How a nanobody settles onto a cupin protein, one mutant at a time

The target here is a cupin domain-containing protein from the TACK group of archaea. The binder is a nanobody, a single antibody domain that reaches its target mainly through three loops, CDR1, CDR2 and CDR3. Residues are numbered sequentially along each chain shown.

Target sequence: MWKIIRSRESNFESYGKGVAEIKRLMRQSSSEGRFEGLGLLKVPSNGIFPKHIHPEREEIYYVLSGSGILMIEDSEVNVSEGDAVYISGNVQHGLKNPSIKDLLVLYATAFK

Starting design: QVQLVESGGGLVQAGGSLRLSCVVSGSSSRILSMGWYRQAPGKQRELVAAITSAGETKYVDSVKGRFTISKDNAKKTVYLQMNSLKPEDTADYFCNLLIVSPDDGRVWGQGTQVTVSS

Backbone model:
Amino acid sequence: MWKIIRSRESNFESYGKGVAEIKRLMRQSSSEGRFEGLGLLKVPSNGIFPKHIHPEREEIYYVLSGSGILMIEDSEVNVSEGDAVYISGNVQHGLKNPSIKDLLVLYATAFK
Amino acid sequence: QVQLVESGGGLVQAGGSLRLSCVVSGSSSRILSMGWYRQAPGKQRELVAAITSAGETKYVDSVKGRFTISKDNAKKTVYLQMNSLKPEDTADYFCNLLIVSPDDGRVWGQGTQVTVSS
Repeated sequence: MWKIIRSRESNFESYGKGVAEIKRLMRQSSSEGRFEGLGLLKVPSNGIFPKHIHPEREEIYYVLSGSGILMIEDSEVNVSEGDAVYISGNVQHGLKNPSIKDLLVLYATAFK
Repeated sequence: QVQLVESGGGLVQAGGSLRLSCVVSGSSSRILSMGWYRQAPGKQRELVAAITSAGETKYVDSVKGRFTISKDNAKKTVYLQMNSLKPEDTADYFCNLLIVSPDDGRVWGQGTQVTVSS
């Protein structure tokens, strides 16, 4: 089976009382395959995507545009357009955007 | 502990001006960016203006040309100059910082009320 998901036919939705926005493109259960989800995460200027953990999932971020700070465990690391980040299920992570341009990130999650 | 104290709110007639101030005190955590947000009764808190550590600024469309965000690094103060005020600008105004912290690093002030009468 295959499908096409048209990003332009979806809208960003507020997350965390306006601190970030998410556009969910694909989501499926562990009985349907190993990939759980795919979507876009937008962290606006002065915004934050709060630190969190996904014990039963792996995650990849790919920075589509902008720049920001990855909060990862007890560290902060700069990320910018073209960077890819692998995050295992036991690693705390989040994002800050201290810049003016929106930080736009493609995220993908997979069941462990 | 970083603390934020807003001042300068009040009652003003439409077309008038106010200058909001936000004084930063407490620990020496590095400030990454600063912003002003507002929240009207029954509405969600929205970004009004942001300023980066380098001095770059961003405004919500409804205030462009009327509001100006600025900062004074020596006084650890961020300002919002609000000109040509309209009744729809009536809200609680909150100062906000994004700081260097391995946790979330977002700090809110207590807010200052702005009321614009017609």

The structures and binding effects described here are all computed, and only experiments could confirm them.

In the starting model, all three loops touch the target. In CDR1, the binder's L32 lies against the target's I69, while S33 hydrogen-bonds to N46 and touches P98. In CDR2, T52, E56 and K58 gather around the target's I100, and K58 also forms a salt bridge with D102. CDR3 covers the middle: L98 rests on N46, K96 and P98, the backbones of I99 and P102 hydrogen-bond to K96 and K51, and D104 and R106 both lean on I48. From the framework, Y37 hydrogen-bonds to N46.

Each mutant is built on the best design so far, called the working design. A mutant predicted to bind better takes its place; otherwise its substitutions are dropped.

Could I trouble you to assess whether S to Q at position 33 plus P to R at position 102 turns this nanobody into a better or a worse binder?

Result: A much worse binder, by prediction, so the working design stays. S33 had its hydrogen bond to the target's N46 and its contact with P98, and P102 had a backbone hydrogen bond to K51. The model finds no reliable placement for Q33 or R102. Q is bulkier than S, and R brings a positive charge towards the target's K51; either could hurt, and the pair cannot be separated.

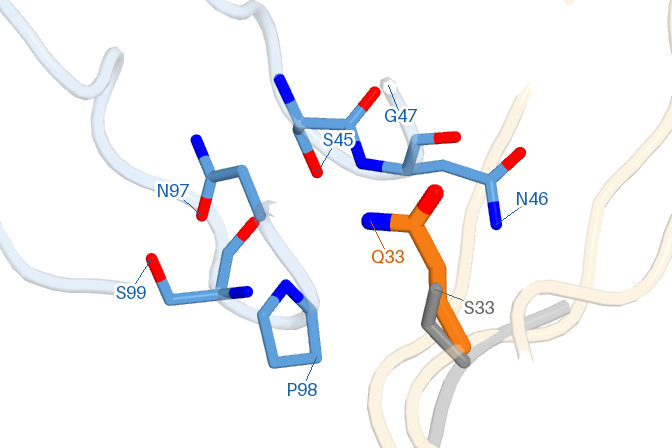
S to Q at position 33 (old side chain gray, new one orange), laid onto the earlier pose, with the target's N46 and P98 among the residues in blue. Only one of the repeated predictions is pictured each time, with dashes for its possible hydrogen bonds; the discussion ignores those that don't recur across predictions.

Is it true that S to G at position 33 together with E to S at position 56 would leave binding to the target unaffected?

Result: No, binding would drop sharply, the model predicts, and both substitutions are dropped. S33 bonds to the target's N46 and E56 lies against I100, but neither replacement can be placed with confidence. G has no side chain to offer N46, and S is shorter than E, so both contacts may suffer. The shares of blame are unknown.

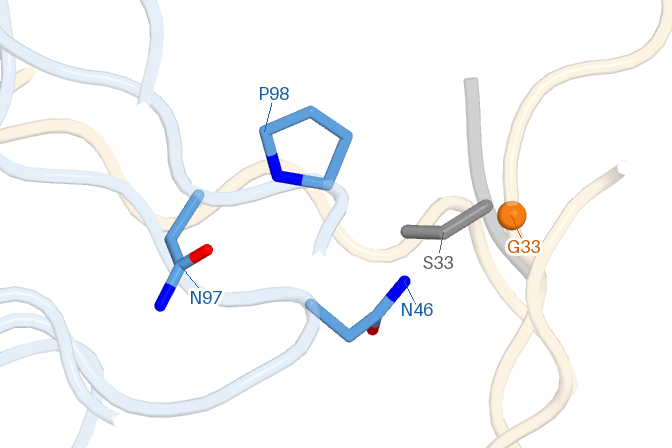
S to G at position 33, laid onto the earlier pose, near the target's N46, N97 and P98.

Report the expected binding outcome of S to T at position 101 relative to the working design.

Result: Likely improved, so T101 is carried forward. The residue itself only grazes the target's E76 and K96, before and after. The changes lie elsewhere: the backbone of the binder's M34 gains a hydrogen bond to N46, and R45 now lies against K17 despite their like charges. Meanwhile P102 loses its backbone bond to K51, and D104 loses its packing on I48 and P50. This mix does not explain the gain.

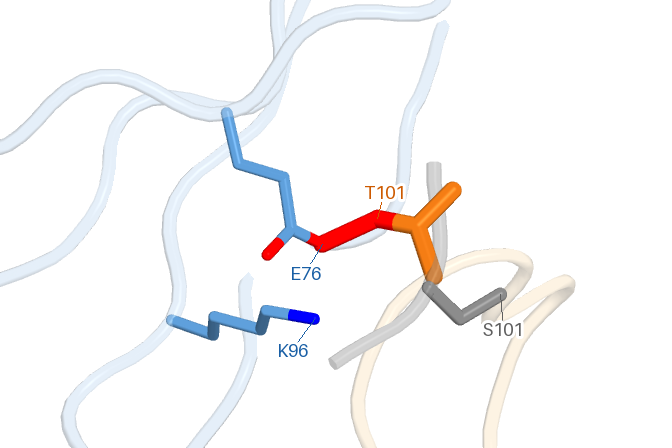
S to T at position 101, beside the target's E76 and K96.

What happens to binding of the target when the binder carries D to N at position 104?

Result: Binding probably deteriorates, and D104 stays. That is surprising from the contacts alone. D104 has no steady contact in the working design, whereas N104 touches the target's I48 and P50 and its side chain hydrogen-bonds to the backbone of K51. In exchange, R45 leaves K17, and N96 swaps a backbone hydrogen bond to N46 for a side-chain one. The contacts do not settle why the balance is unfavorable.

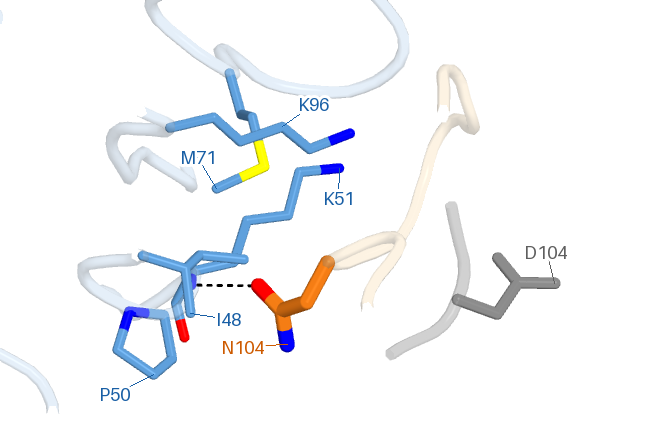
D to N at position 104, with the old binder laid onto the new pose, near the target's I48, P50 and K51.

Is A to L at position 50 harmful or helpful?

Result: Harmful, apparently, in the model's estimate, and A50 is kept. The small A50 only brushes the target's S45 and N46; the larger L50 packs on N46. Yet the backbone bond from M34 to N46 disappears, as does the contact between R45 and K17. Perhaps the extra bulk gains its own contact by disturbing its neighbors.

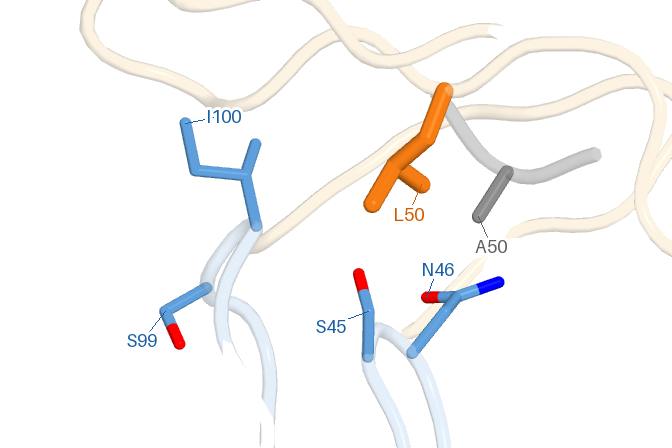
A to L at position 50, near the target's S45, N46, S99 and I100.

Could I trouble you to assess whether N to H at position 96 combined with D to N at position 104 makes a better or a worse binder?

Result: A better binder, by prediction, and both substitutions enter the working design. N96 had a backbone hydrogen bond to the target's N46. H96 keeps it and adds side-chain hydrogen bonds to both the backbone and the side chain of N46. N104 again bonds to the backbone of K51 and rests on P50. Since D to N at position 104 was predicted to hurt alone, H96 appears to make the difference beside N104, perhaps through its extra bonds. H96 without N104 is untested.

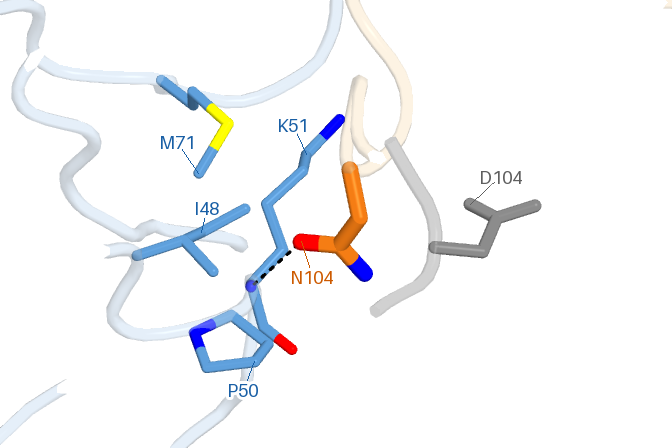
D to N at position 104, near the target's I48, P50, K51 and M71.

Is it true that S to G at position 33 with D to T at position 103 would leave binding to the target unaffected?

Result: No, binding would drop sharply, according to the prediction, and the working design is unchanged. S33 loses its hydrogen bond to the target's N46 and its contact with P98; G33 merely grazes N46. D103 had a faint contact with K51, and T103 has no steady one. L32 and L98 both gain packing on P98, but that does not rescue the mutant. The missing side chain at position 33 is a plausible cause, though D to T also removes a negative charge near K51.

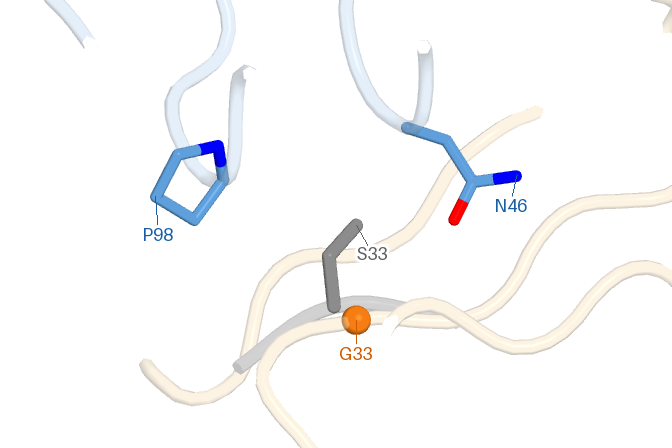
S to G at position 33, near the target's N46 and P98.

Report the expected binding outcome of T to V at position 57 plus L to Q at position 98 relative to the working design.

Result: Likely impaired, and badly, so neither is kept. T57 only grazes the target's I100, while L98 packs on N46. Neither new side chain has a dependable position in the model. Q is polar where L is greasy, which may cost packing in CDR3, but the pair does not prove it.

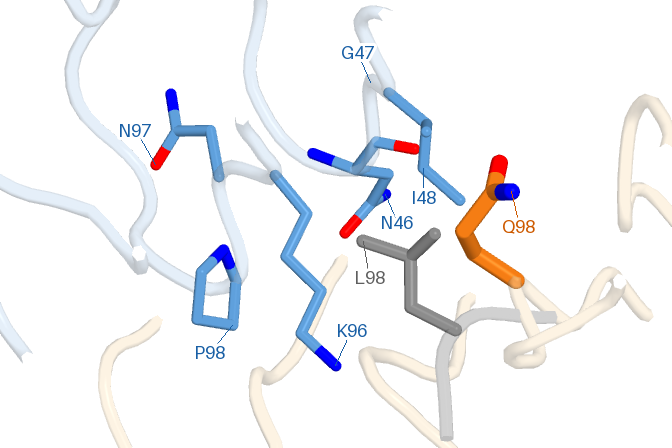
L to Q at position 98, near the target's N46, I48, K96 and P98.

What happens to binding of the target when the binder carries L to Y at position 98, on its own?

Result: Binding probably deteriorates, by a large margin, and L98 stays. Its packing on the target's N46 is replaced by a side chain the model cannot place securely. Y is larger and more rigid than L, so it may simply not fit. This time no second substitution shares the blame.

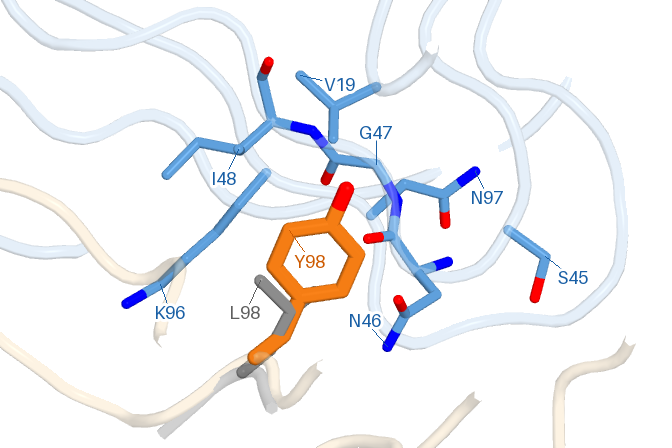
L to Y at position 98, laid onto the earlier pose, near the target's N46, I48 and K96.

Is E to I at position 56 harmful or helpful?

Result: Harmful, apparently, and strongly so in the prediction; E56 is retained. E56 lies against the target's I100, so a greasy I might look like a natural partner. Instead, I56 has no trustworthy placement. The contacts do not say why, but greasy next to greasy is evidently no guarantee.

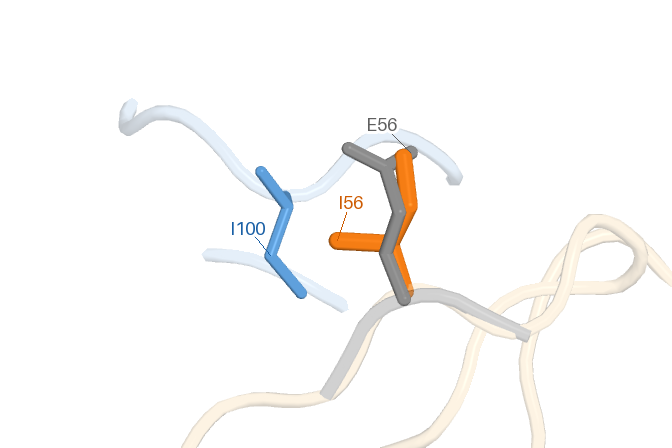
E to I at position 56, laid onto the earlier pose, beside the target's I100.

Could I trouble you to assess whether K to V at position 58 and N to F at position 104, made together, give a better or a worse binder?

Result: A far worse binder, the model predicts, and the working design stands. K58 forms a salt bridge with the target's D102, and N104 hydrogen-bonds to the backbone of K51 while touching P50. V has no charge for D102, and F cannot make N's side-chain hydrogen bond. Either loss could matter; neither new residue is placed confidently.

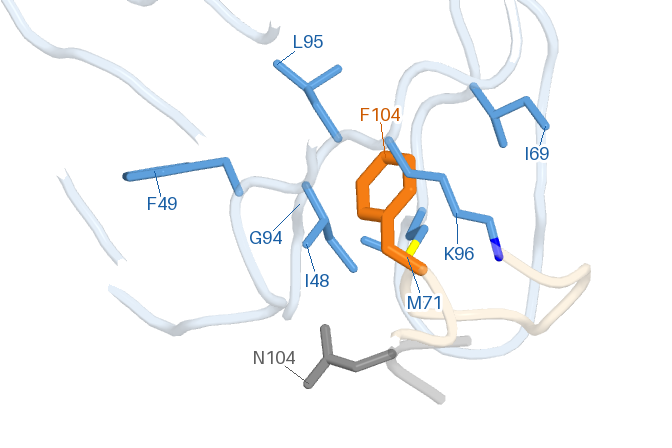
N to F at position 104, laid onto the earlier pose, near the target's I48, I69, M71 and K96.

Is it true that I to D at position 99 alongside P to L at position 102 would leave binding to the target unaffected?

Result: No, binding would fall steeply, by prediction, and both are dropped. The whole binder shifts. I99 loses its backbone hydrogen bond to the target's K96, and D99 only grazes R57. L102 has no steady contact, S33 loses P98, and Y37 loses both V19 and its side-chain bond to the backbone of N46. D puts a charge where a greasy side chain was, which may favor the shift, but L102 could contribute.

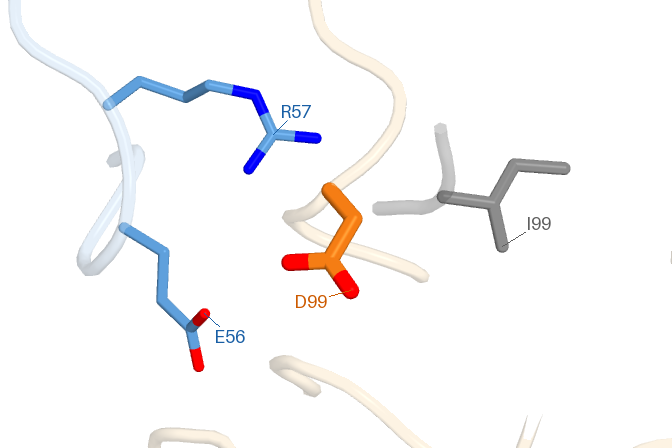
I to D at position 99, with the old binder laid onto the new pose, near the target's E56 and R57.

Report the expected binding outcome of S to Y at position 33 relative to the working design.

Result: Likely impaired, by a wide margin, and S33 stays. The small S33 bonds to the target's N46 and touches P98; Y33 finds no secure position. Y also carries a hydroxyl, so its much greater size is the likelier problem.

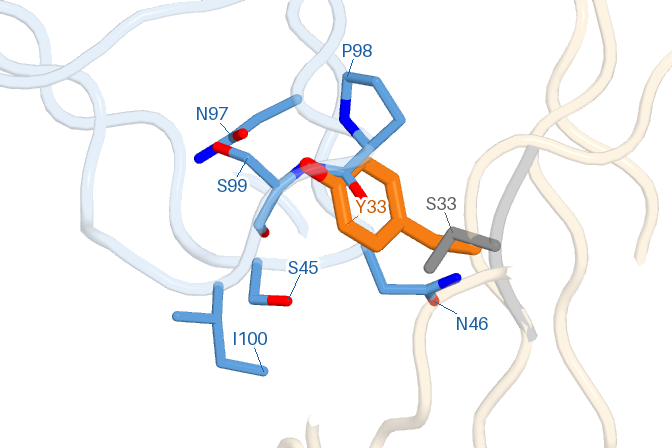
S to Y at position 33, laid onto the earlier pose, near the target's N46, P98 and I100.

What happens to binding of the target when the binder carries L to H at position 32 and N to Q at position 104?

Result: Binding probably deteriorates greatly, so L32 and N104 remain. L32 lightly touches the target's I69, K96 and P98, and N104 bonds to the backbone of K51. Neither H32 nor Q104 can be placed reliably. Q has the same amide group as N on a longer side chain, so reach may matter at position 104, though H32 clouds the reading.

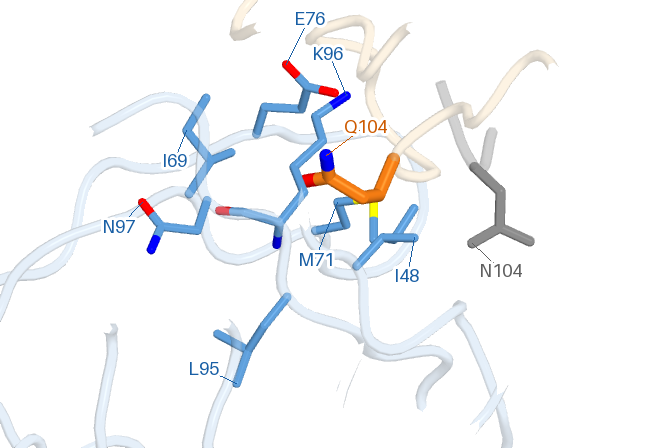
N to Q at position 104, laid onto the earlier pose, near the target's I48, M71, E76 and K96.

Is the pair E to Q at position 56 and K to E at position 58 harmful or helpful?

Result: Harmful, apparently, with a large predicted loss, and the pair is dropped. E56 rests on the target's I100 and K58 pairs with D102. Reversing the charge at position 58 sets negative against negative, a likely source of repulsion. Q56 may add to the damage, and neither residue has a confident placement.

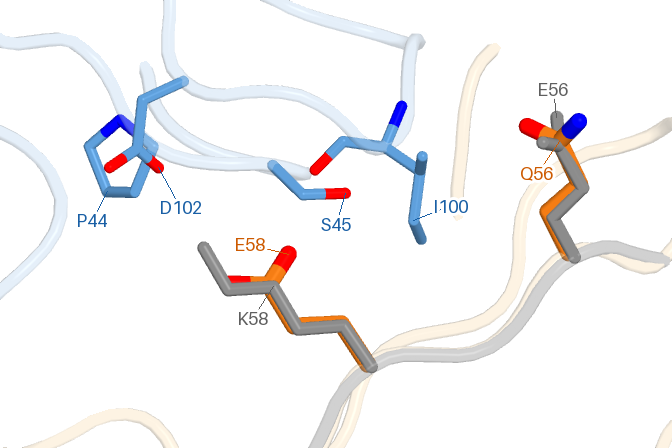
E to Q at position 56 and K to E at position 58, laid onto the earlier pose, near the target's I100 and D102.

Could I trouble you to assess whether T to S at position 101 with R to N at position 106 turns this into a better or a worse binder?

Result: A much worse binder, by prediction; T101 and R106 are kept. T101 has a backbone hydrogen bond to the target's E76, and R106 lies along I48. In the mutant, neither position is modelled with confidence. N is much shorter than R and may not cover I48, but the pair leaves the cause open.

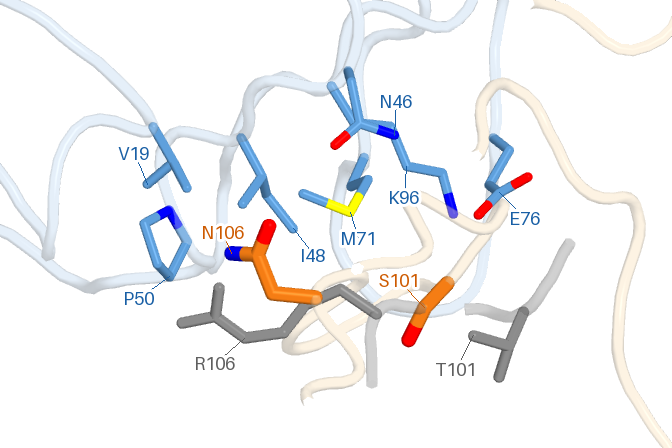
T to S at position 101 and R to N at position 106, laid onto the earlier pose, near the target's I48, E76 and K96.

Is it true that G to T at position 35 would leave binding to the target unaffected?

Result: No, binding would drop heavily, the model suggests, and G35 stays. G35 only just meets the target's N46, and T35 has no dependable placement. Adding a side chain where there was none may crowd this spot.

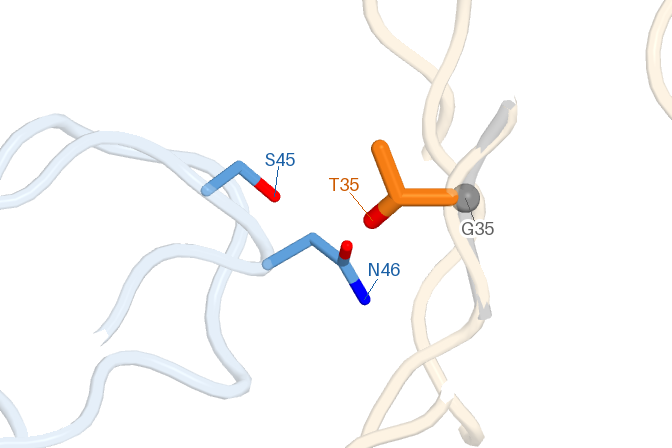
G to T at position 35, laid onto the earlier pose, near the target's S45 and N46.

Report the expected binding outcome of L to P at position 32 plus S to V at position 33 relative to the working design.

Result: Likely impaired, again severely, and the working design is unchanged. L32 makes light contacts with the target's I69, K96 and P98, while S33 bonds to N46 and touches P98. Neither replacement is placed with confidence. V cannot hydrogen-bond through its side chain, which may cost the link to N46, but P can also reshape a loop.

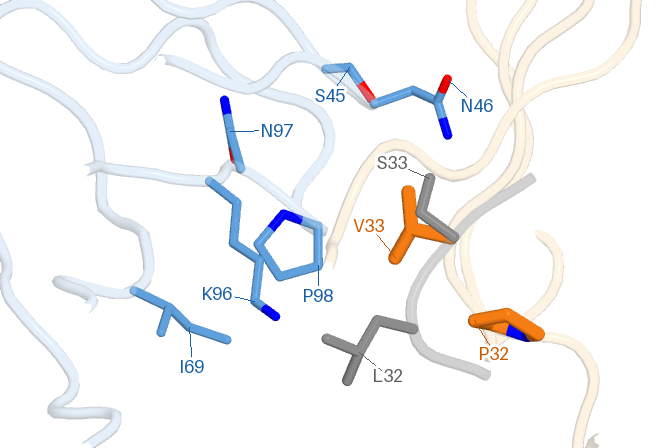
L to P at position 32 and S to V at position 33, laid onto the earlier pose, near the target's N46, I69 and P98.

What happens to binding of the target when the binder carries V to Y at position 100 and T to S at position 101?

Result: Binding probably improves, and both substitutions are carried forward. V100 only skimmed the target's E76 and K96; Y100 packs on E76. S101 keeps the backbone hydrogen bond to E76 and adds one to K96. Nearby, P102 now touches S75 and E76, and L32 touches P98. The larger Y probably covers more of the target, though the two substitutions are not separated.

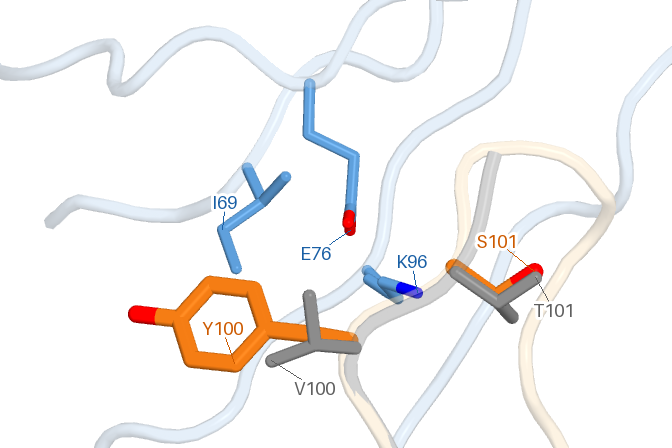
V to Y at position 100 and T to S at position 101, near the target's I69, E76 and K96.

That mutant is the best design overall, predicted to bind far better than the start. It differs from the start by N to H at position 96, V to Y at position 100 and D to N at position 104; position 101 went from S to T and back to S.

Final design: QVQLVESGGGLVQAGGSLRLSCVVSGSSSRILSMGWYRQAPGKQRELVAAITSAGETKYVDSVKGRFTISKDNAKKTVYLQMNSLKPEDTADYFCHLLIYSPDNGRVWGQGTQVTVSS

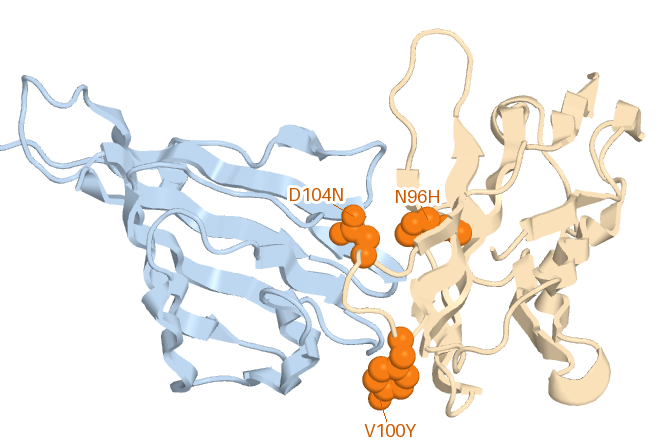
The whole final complex, target pale blue and binder pale orange, with the side chains that differ from the start as orange spheres.

What does this target want from a binder? The predictions favor a small, polar S at position 33, beside the target's N46 and P98. Q, G, V and Y all fell far, although only Y was tried alone. They also favor G at position 35 and a small A at position 50, where added bulk was predicted to hurt.

In CDR2, keep E56 against the target's I100: I failed alone, and S and Q failed in pairs. Keep a positive charge at position 58 for D102; V and E both lost, each with a partner.

In CDR3, position 98 favors a greasy L over the bulkier Y, and probably over the polar Q. H at position 96 suits N46, at least beside N104. N at position 104 reaches the backbone of K51, but was predicted to help only together with H96; F and Q there lost in pairs. Y at position 100 with S at position 101 looks good against E76 and K96. S at position 101 was also part of a losing pair, with N at position 106, so R106 is best left alone until tested singly. The same caution covers L32, I99 and P102, whose replacements lost only in company.

The broader lesson is to fit side chains to their neighbors in size and charge, and not to judge by contacts alone: N104 and L50 both gained contacts in mutants predicted to bind worse.